# Editing a nanobody against a Microcella cupin domain

An aspartate on one of the target's strands met all three binding loops of the starting nanobody, through packing, a salt bridge and a backbone hydrogen bond. The target was the (S)-ureidoglycine aminohydrolase cupin domain-containing protein from Microcella.

Target sequence: MPTTVLLRNAPEHAIAAFAPKPTTLTPGQSEGVTDVWAAPGVSPGPVEAGIWEATAGSFTATRDGYHEICYLVSGRVTLVEDGEDPLELQAGDLFVTPAGWRGVWHVHEPLRKVFVIIPTA

Starting nanobody: DVQLVESGGGLVNPGGSLRLSCAASGRSSSFLAMGWFRQAPGKEREFVVAIRRYESSLDAVSLEGRFTISRDNAKNTVYLQINSLRPEDTAVYYCASIEGGIFDLLSDEENFDYWGQGTLVTVSS

A model of the two together, with the target as the first chain:
Amino acid sequence: MPTTVLLRNAPEHAIAAFAPKPTTLTPGQSEGVTDVWAAPGVSPGPVEAGIWEATAGSFTATRDGYHEICYLVSGRVTLVEDGEDPLELQAGDLFVTPAGWRGVWHVHEPLRKVFVIIPTA
Amino acid sequence: DVQLVESGGGLVNPGGSLRLSCAASGRSSSFLAMGWFRQAPGKEREFVVAIRRYESSLDAVSLEGRFTISRDNAKNTVYLQINSLRPEDTAVYYCASIEGGIFDLLSDEENFDYWGQGTLVTVSS
Repeated sequence: MPTTVLLRNAPEHAIAAFAPKPTTLTPGQSEGVTDVWAAPGVSPGPVEAGIWEATAGSFTATRDGYHEICYLVSGRVTLVEDGEDPLELQAGDLFVTPAGWRGVWHVHEPLRKVFVIIPTA
Repeated sequence: DVQLVESGGGLVNPGGSLRLSCAASGRSSSFLAMGWFRQAPGKEREFVVAIRRYESSLDAVSLEGRFTISRDNAKNTVYLQINSLRPEDTAVYYCASIEGGIFDLLSDEENFDYWGQGTLVTVSS
């Protein structure tokens, strides 16, 4: 039976643990995630939603086999997609890193986002 | 539902390596994360390492870099590479998966919905 899944107050939600960001270019950068929902039984994989935060620093990222819709709750970041001009983003911005996206995130202050992951067929 | 089947355990000399596999079947496309726990004789089961299905970063290195998890999403399989084995690594290794719900700790075994039967790794002395 479907039921509403609720995480209250995404901006103030306390993420329980942070771990080193594996693709970081900045020693000591960490990240944390609270997963809110995954769509069961969806092929090729679940549609996922959650909250993510990282400390300041730079890291590499890819989107192999999925799109990611992002809404920035707090912080500032510069995205440098391979072959593209830098993109400056801040709290309140809604953006998509589509499947195949590759680049570097330069996080200027603790960055929190709500994300939705949509797998590609 | 989901079934998890571990393989690759066995007897190995100290300093050796093993690669464990965990294949998921059933509603395999619905897992958020998969990981490994272990239980040594007389001890409580403990978290080893886990990996999220879509995260490109690897939250996946544990125990001083000796344990590495990787995934093959097309086969719904995760692998645990265990290097530089020591006698204290002797344990039953369990694969586990998280299908959904609100959680924020991959190390909290209460968040894992499905468990394999375990595969024994024995490091001789």

All structures and binding outcomes here came from computation, and none was measured at the bench. Numbering runs sequentially along each chain, without an antibody scheme. Each candidate was made by editing the working design, the best binder up to that point.

## Ser57Ala/Leu58Gly

In the binder's CDR2, Ser57 grazed target Pro22 and Thr23, while Leu58 rested against that proline. The binder with Ser57Ala/Leu58Gly was predicted to underperform the starting design. It gave no reliable pose, and the effects of the two edits could not be separated.

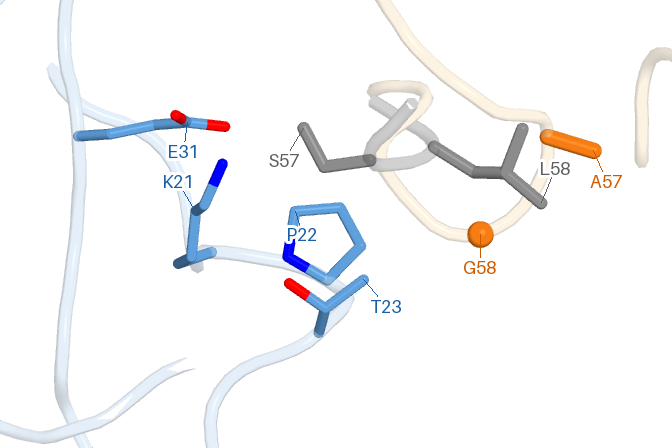
Ser57Ala/Leu58Gly laid onto the earlier pose near target Pro22 and Thr23, with old side chains gray, new ones orange and target residues blue. The close-ups each come from a single predicted structure, whose polar contacts are dashed; the discussion ignores those that don't recur across predictions.

## Leu32Glu

Leu32 in CDR1 lay against target Asp35, Ala38 and Glu48. Relative to the working design, Leu32Glu weakened the modelled association. No dependable pose emerged, but a carboxylate placed beside two acidic residues was probably repelled.

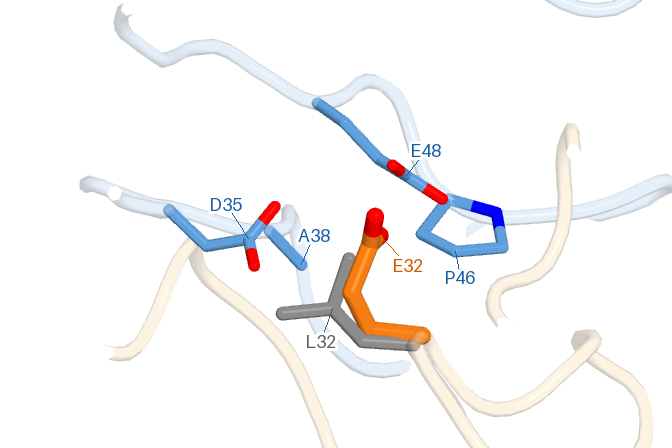
Leu32Glu laid onto the earlier pose beside target Asp35, Ala38 and Glu48.

## Leu58Ile

Leu58Ile moved the branch point of the side chain resting on target Pro22. This candidate was a comparable hit in the prediction and was not adopted. Isoleucine only brushed the proline, suggesting that close packing there was not essential.

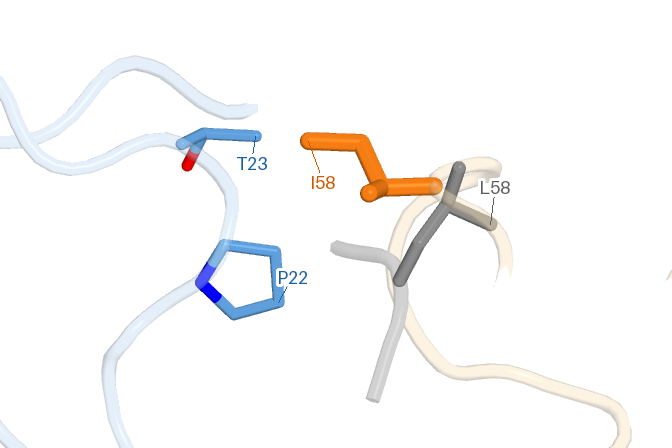
Leu58Ile near target Pro22 and Thr23.

## Tyr54Lys/Phe103Trp

Binder Tyr54 contacted target Gly45, Pro46, Glu48, Tyr66, Ile117 and Pro119, and Phe103 in CDR3 paired its backbone with that of target Asp35. Following Tyr54Lys/Phe103Trp, predicted binding was reduced. The candidate could not be placed with confidence. Lysine may have been a poor substitute for a ring on this largely nonpolar patch, though the bulkier tryptophan could also have contributed.

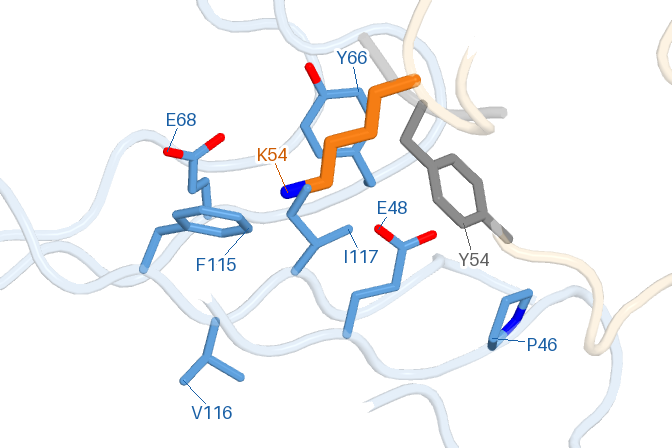
Tyr54Lys laid onto the earlier pose among target Pro46, Glu48, Tyr66 and Ile117.

## Ser56Tyr/Asp104His

Binder Ser56 skimmed target Ala61, Thr62 and Tyr66. Binder Asp104 touched target Ala16 and Thr34 and hydrogen-bonded to the alanine's backbone. The Ser56Tyr/Asp104His variant was expected to keep about the same affinity, so the working design stayed as it was.

In a shifted pose, the new tyrosine met target Val33 and the histidine met target Thr34. Binder Gly101 gained a backbone bond to target Ala38, while binder Arg53 lost its bond to target Pro44. Such gains and losses may have cancelled.

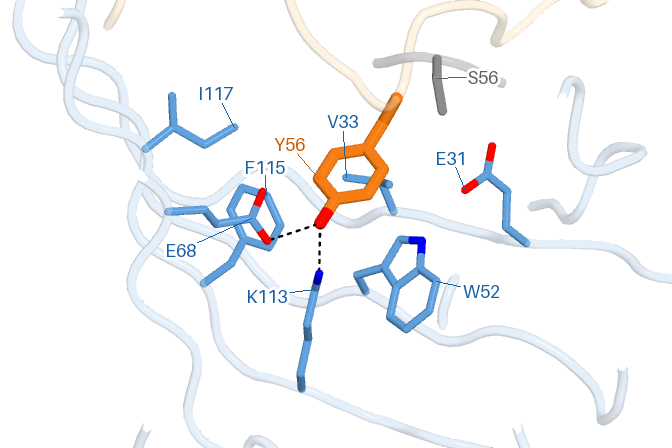
Ser56Tyr near target Glu31, Val33 and Phe115, with the old binder laid onto the new pose.

## Ile102Thr

Ile102 in CDR3 made nonpolar contact with target Val5 and Val36. Edited by Ile102Thr, the binder was predicted to bind more strongly, and it became the working design.

Threonine stayed against target Val36 and hydrogen-bonded to its backbone. A branched side chain bearing a hydroxyl plausibly suited a strand with an available backbone partner. Other contacts moved too: binder Arg52 gained a salt bridge to target Glu48, and binder Tyr54 and Asp104 lost their bonds to target Tyr66 and Ala16, respectively.

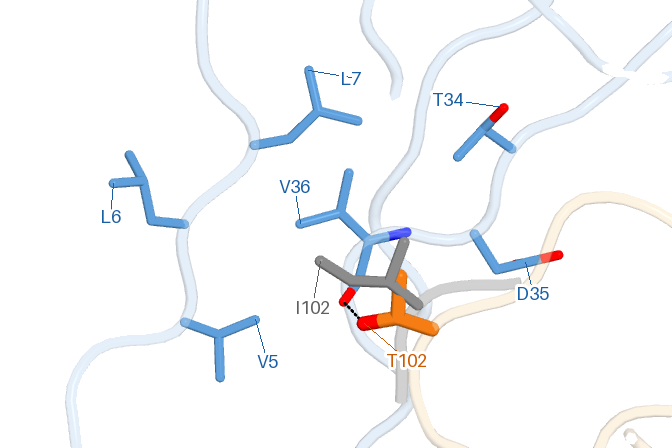
Ile102Thr beside target Val5, Asp35 and Val36.

## Tyr54Gly

Binder Tyr54 now lay on target Pro46, Tyr66 and Ile117 and hydrogen-bonded to the proline's backbone. The binder with Tyr54Gly fell far short of the working design in the prediction. No trustworthy pose remained. Removing the ring probably cost important packing, and glycine may also have loosened the loop.

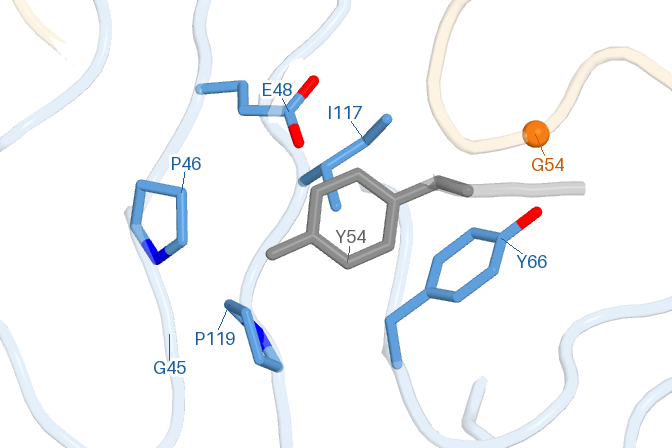
Tyr54Gly among target Pro46, Tyr66, Ile117 and Pro119.

## Ser29Leu/Ser56Tyr

Both binder serines made only glancing contacts, Ser29 with target Pro44 and Gly45, and Ser56 with target Glu31 and Tyr66. Ser29Leu/Ser56Tyr weakened the computed association. Without a reliable pose the cause stayed unclear, particularly as Ser56Tyr had been tolerated in an earlier pairing.

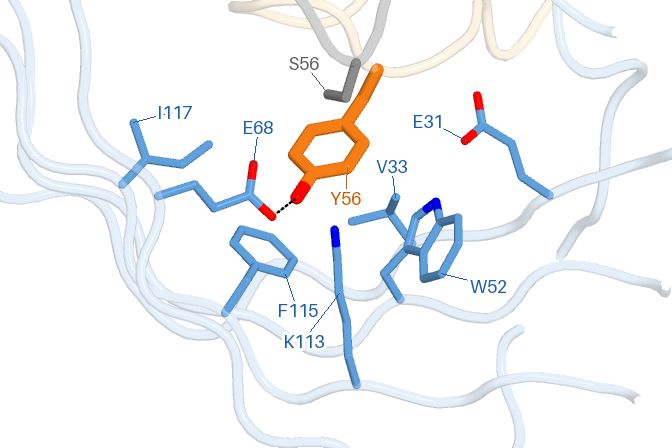
Ser56Tyr near target Glu31, Val33 and Phe115.

## Ser57Ala/Asp104Thr

Binder Ser57 had no steady partner at this stage, while Asp104 touched target Ala16 and hydrogen-bonded to target Thr34. The Ser57Ala/Asp104Thr candidate was a stronger predicted hit, and both edits were carried forward.

The alanine settled against target Glu31 and Val33, its backbone bonding to the glutamate, and the threonine paired backbones with target Asp35. Binder Phe103 reached target Val5 and Leu6, although binder Thr102 lost its bond to target Val36. Added packing and the removal of a negative charge near an acidic strand could both have helped, but neither edit was tested alone.

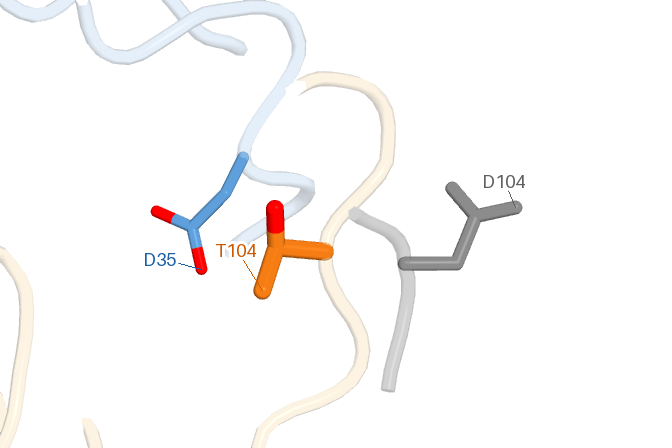
Asp104Thr beside target Asp35, with the old binder laid onto the new pose.

## Asp108Phe

Asp108 in CDR3 had no lasting contact with the target. Following Asp108Phe, predicted binding was sharply reduced, and the pose became uncertain. Interface contacts did not explain this; the aspartate may have supported the loop's shape.

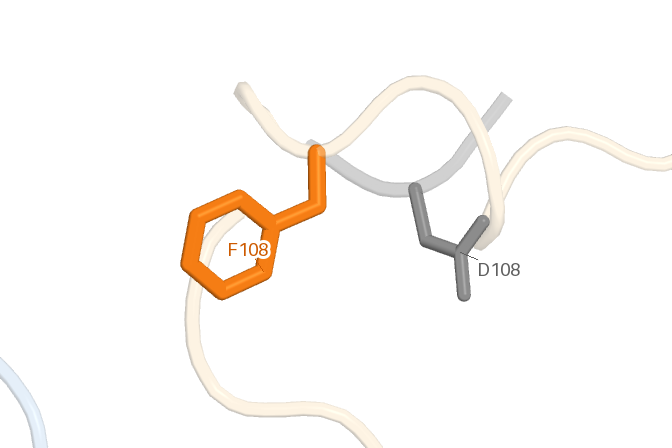
Asp108Phe, with no target residue close enough to be drawn.

## Glu55Leu

Glu55 in CDR2 sat near target Glu68, another negative charge. The Glu55Leu variant was predicted to gain affinity and became the working design. Leucine nestled against target Val33, Phe115 and Ile117. The edit likely did two jobs, relieving charge repulsion and covering a hydrophobic patch.

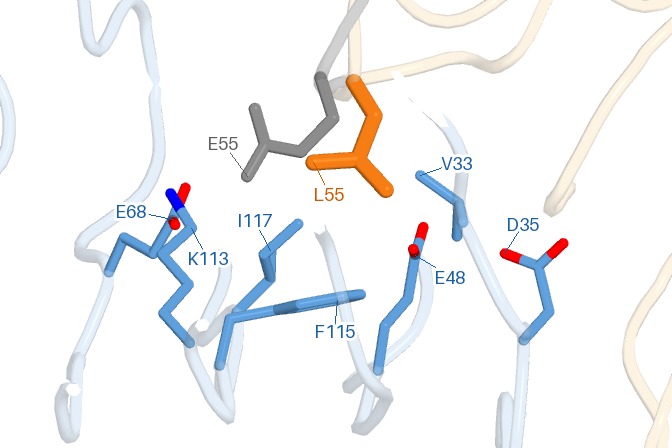
Glu55Leu among target Val33, Glu68, Phe115 and Ile117.

## Leu32Tyr/Thr104His

Binder Leu32 touched target Ala38 and Glu48, and binder Thr104 held its backbone bond to target Asp35. Edited by Leu32Tyr/Thr104His, the binder was expected to bind far less strongly.

The tyrosine added a hydrogen bond to target Asp35, but the histidine found no steady partner, and binder Phe103 left target Val5. Disturbed CDR3 contacts may have outweighed the new bond, though either edit could have been responsible.

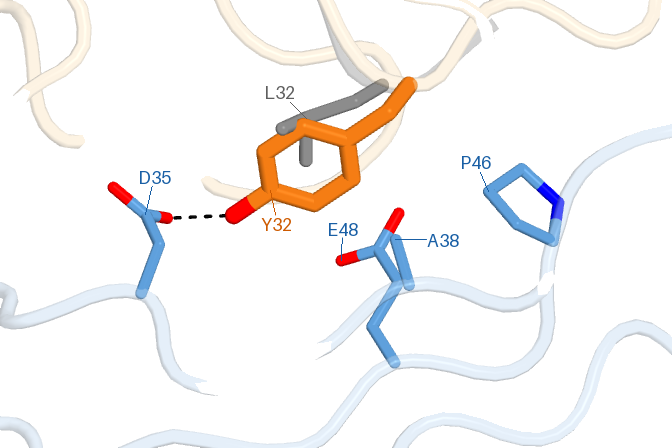
Leu32Tyr beside target Asp35, Ala38, Pro46 and Glu48.

## Phe103Pro

Binder Phe103 lay among target Val5, Leu6, Leu7, Thr34 and Val36, pairing backbones with target Asp35 and Val36. The binder with Phe103Pro underperformed the working design in the model. Proline touched only target Asp35, and binder Thr104 lost its backbone bond too. Proline lacks both an aromatic ring and a backbone NH, so it probably undermined packing and strand pairing together.

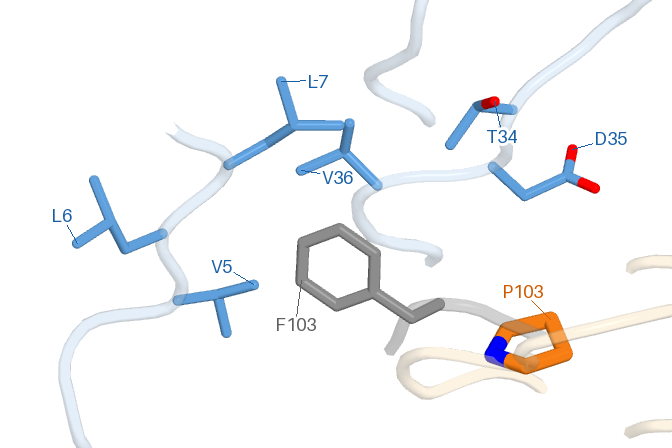
Phe103Pro near target Val5, Leu6, Leu7, Asp35 and Val36.

## Leu58Gly

Binder Leu58 still leaned on target Pro22. On its own, Leu58Gly weakened the predicted association. Glycine merely grazed target Ala19, and binder Ser30 lost contact with target Gly45. Since isoleucine had been tolerated with little proline contact, added loop flexibility may have mattered as much as lost packing.

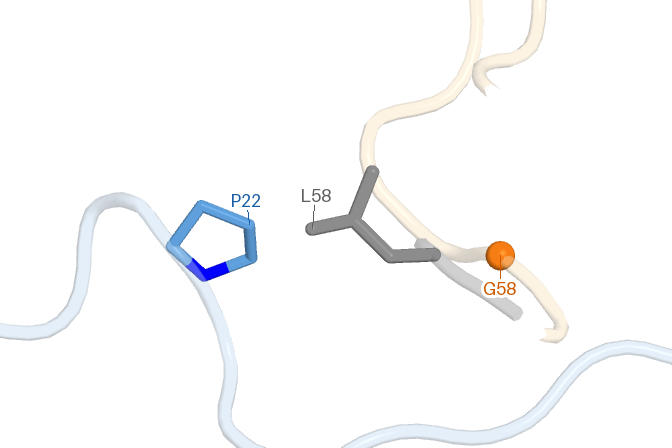
Leu58Gly beside target Pro22.

## Phe31Tyr/Leu58Gly

Phe31 in CDR1 lightly touched target Pro46, and binder Leu58 lay against target Pro22. The Phe31Tyr/Leu58Gly candidate was a far weaker predicted hit than the working design. The tyrosine remained peripheral and the glycine's backbone bonded to target Glu31, while binder Thr102 and Phe103 both lost target Val5. The drop exceeded that for Leu58Gly alone, hinting at a cost from the tyrosine that its own contacts did not explain.

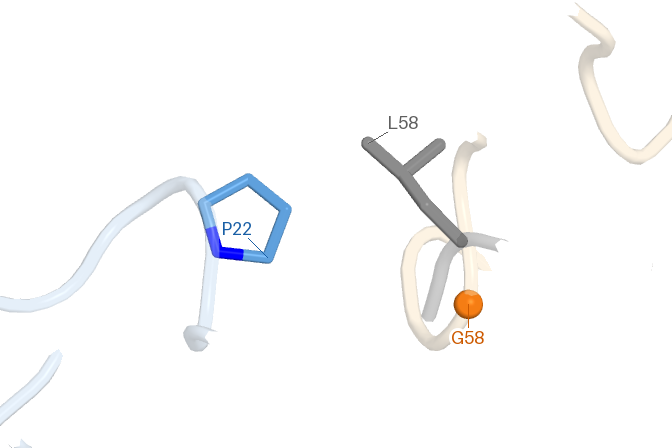
Leu58Gly, from the paired candidate, beside target Pro22.

## Leu55Tyr

Binder Leu55 covered target Val33, Phe115 and Ile117. The Leu55Tyr variant was predicted to lose much affinity. Tyrosine kept the latter two contacts but lost the valine, as did binder Ala57, and binder Ser56 lost its bond to target Lys21. The larger, more polar ring probably fitted poorly and displaced its neighbours.

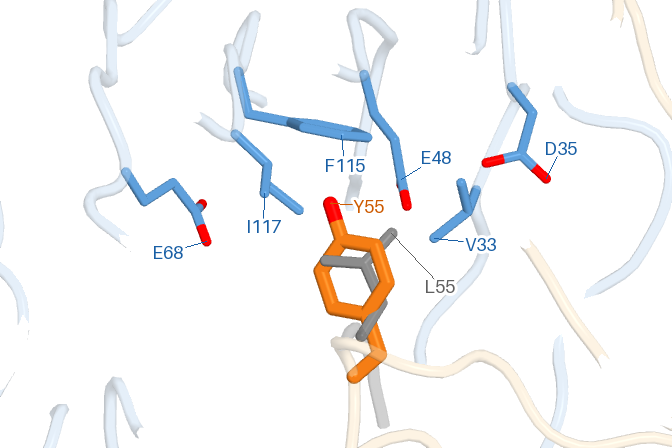
Leu55Tyr among target Val33, Phe115 and Ile117.

## Gly100Val

Gly100 in CDR3 just reached target Ala38. With Gly100Val, the binder was expected to suffer a large loss of affinity. Valine took over the contact with target Pro40 from binder Glu99, and binder Gly101 lost its backbone bond to target Ala38. Despite new hydrogen bonds elsewhere, the loop seemed to need glycine's small size or backbone freedom.

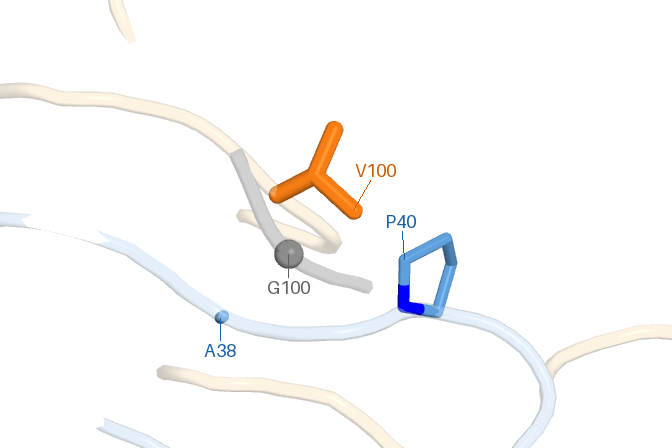
Gly100Val near target Ala38 and Pro40.

## Glu55Leu/Ser57Ala/Ile102Thr/Asp104Thr

The best design overall combined these four edits. It was predicted to bind far better than the starting nanobody, with moderate confidence in the modelled interface.

Final nanobody: DVQLVESGGGLVNPGGSLRLSCAASGRSSSFLAMGWFRQAPGKEREFVVAIRRYLSALDAVSLEGRFTISRDNAKNTVYLQINSLRPEDTAVYYCASIEGGTFTLLSDEENFDYWGQGTLVTVSS

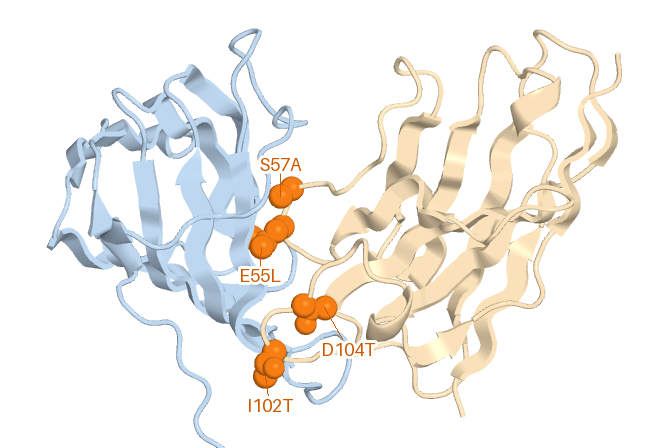
The whole final complex, with the target pale blue, the binder pale orange and the side chains that differ from the start as orange spheres.

## What this target wanted from a binder

The predictions favored a CDR3 that paired its backbone with the target's strand, joining binder Gly101, Phe103 and Thr104 to the stretch holding target Asp35, Val36 and Ala38. In that loop they preferred glycine to valine at 100, threonine to isoleucine at 102, and a phenylalanine at 103 lying against the target's nonpolar N-terminal segment.

In CDR2 they favored an aromatic ring at 54 against target Tyr66 and Ile117, leucine at 55 on target Val33, Phe115 and Ile117, and an aliphatic side chain at 58 near target Pro22. Binder Ala57 and Thr104 were favored as a pair. Binder Arg52, never edited, supplied the salt bridge to target Asp35.

The predictions argued against acidic side chains at binder positions 32 and 55, where the target was already negative. They also disfavored glycine at 54 or 58, tyrosine at 55, proline at 103, and phenylalanine at 108, even though that position had made no steady contact with the target.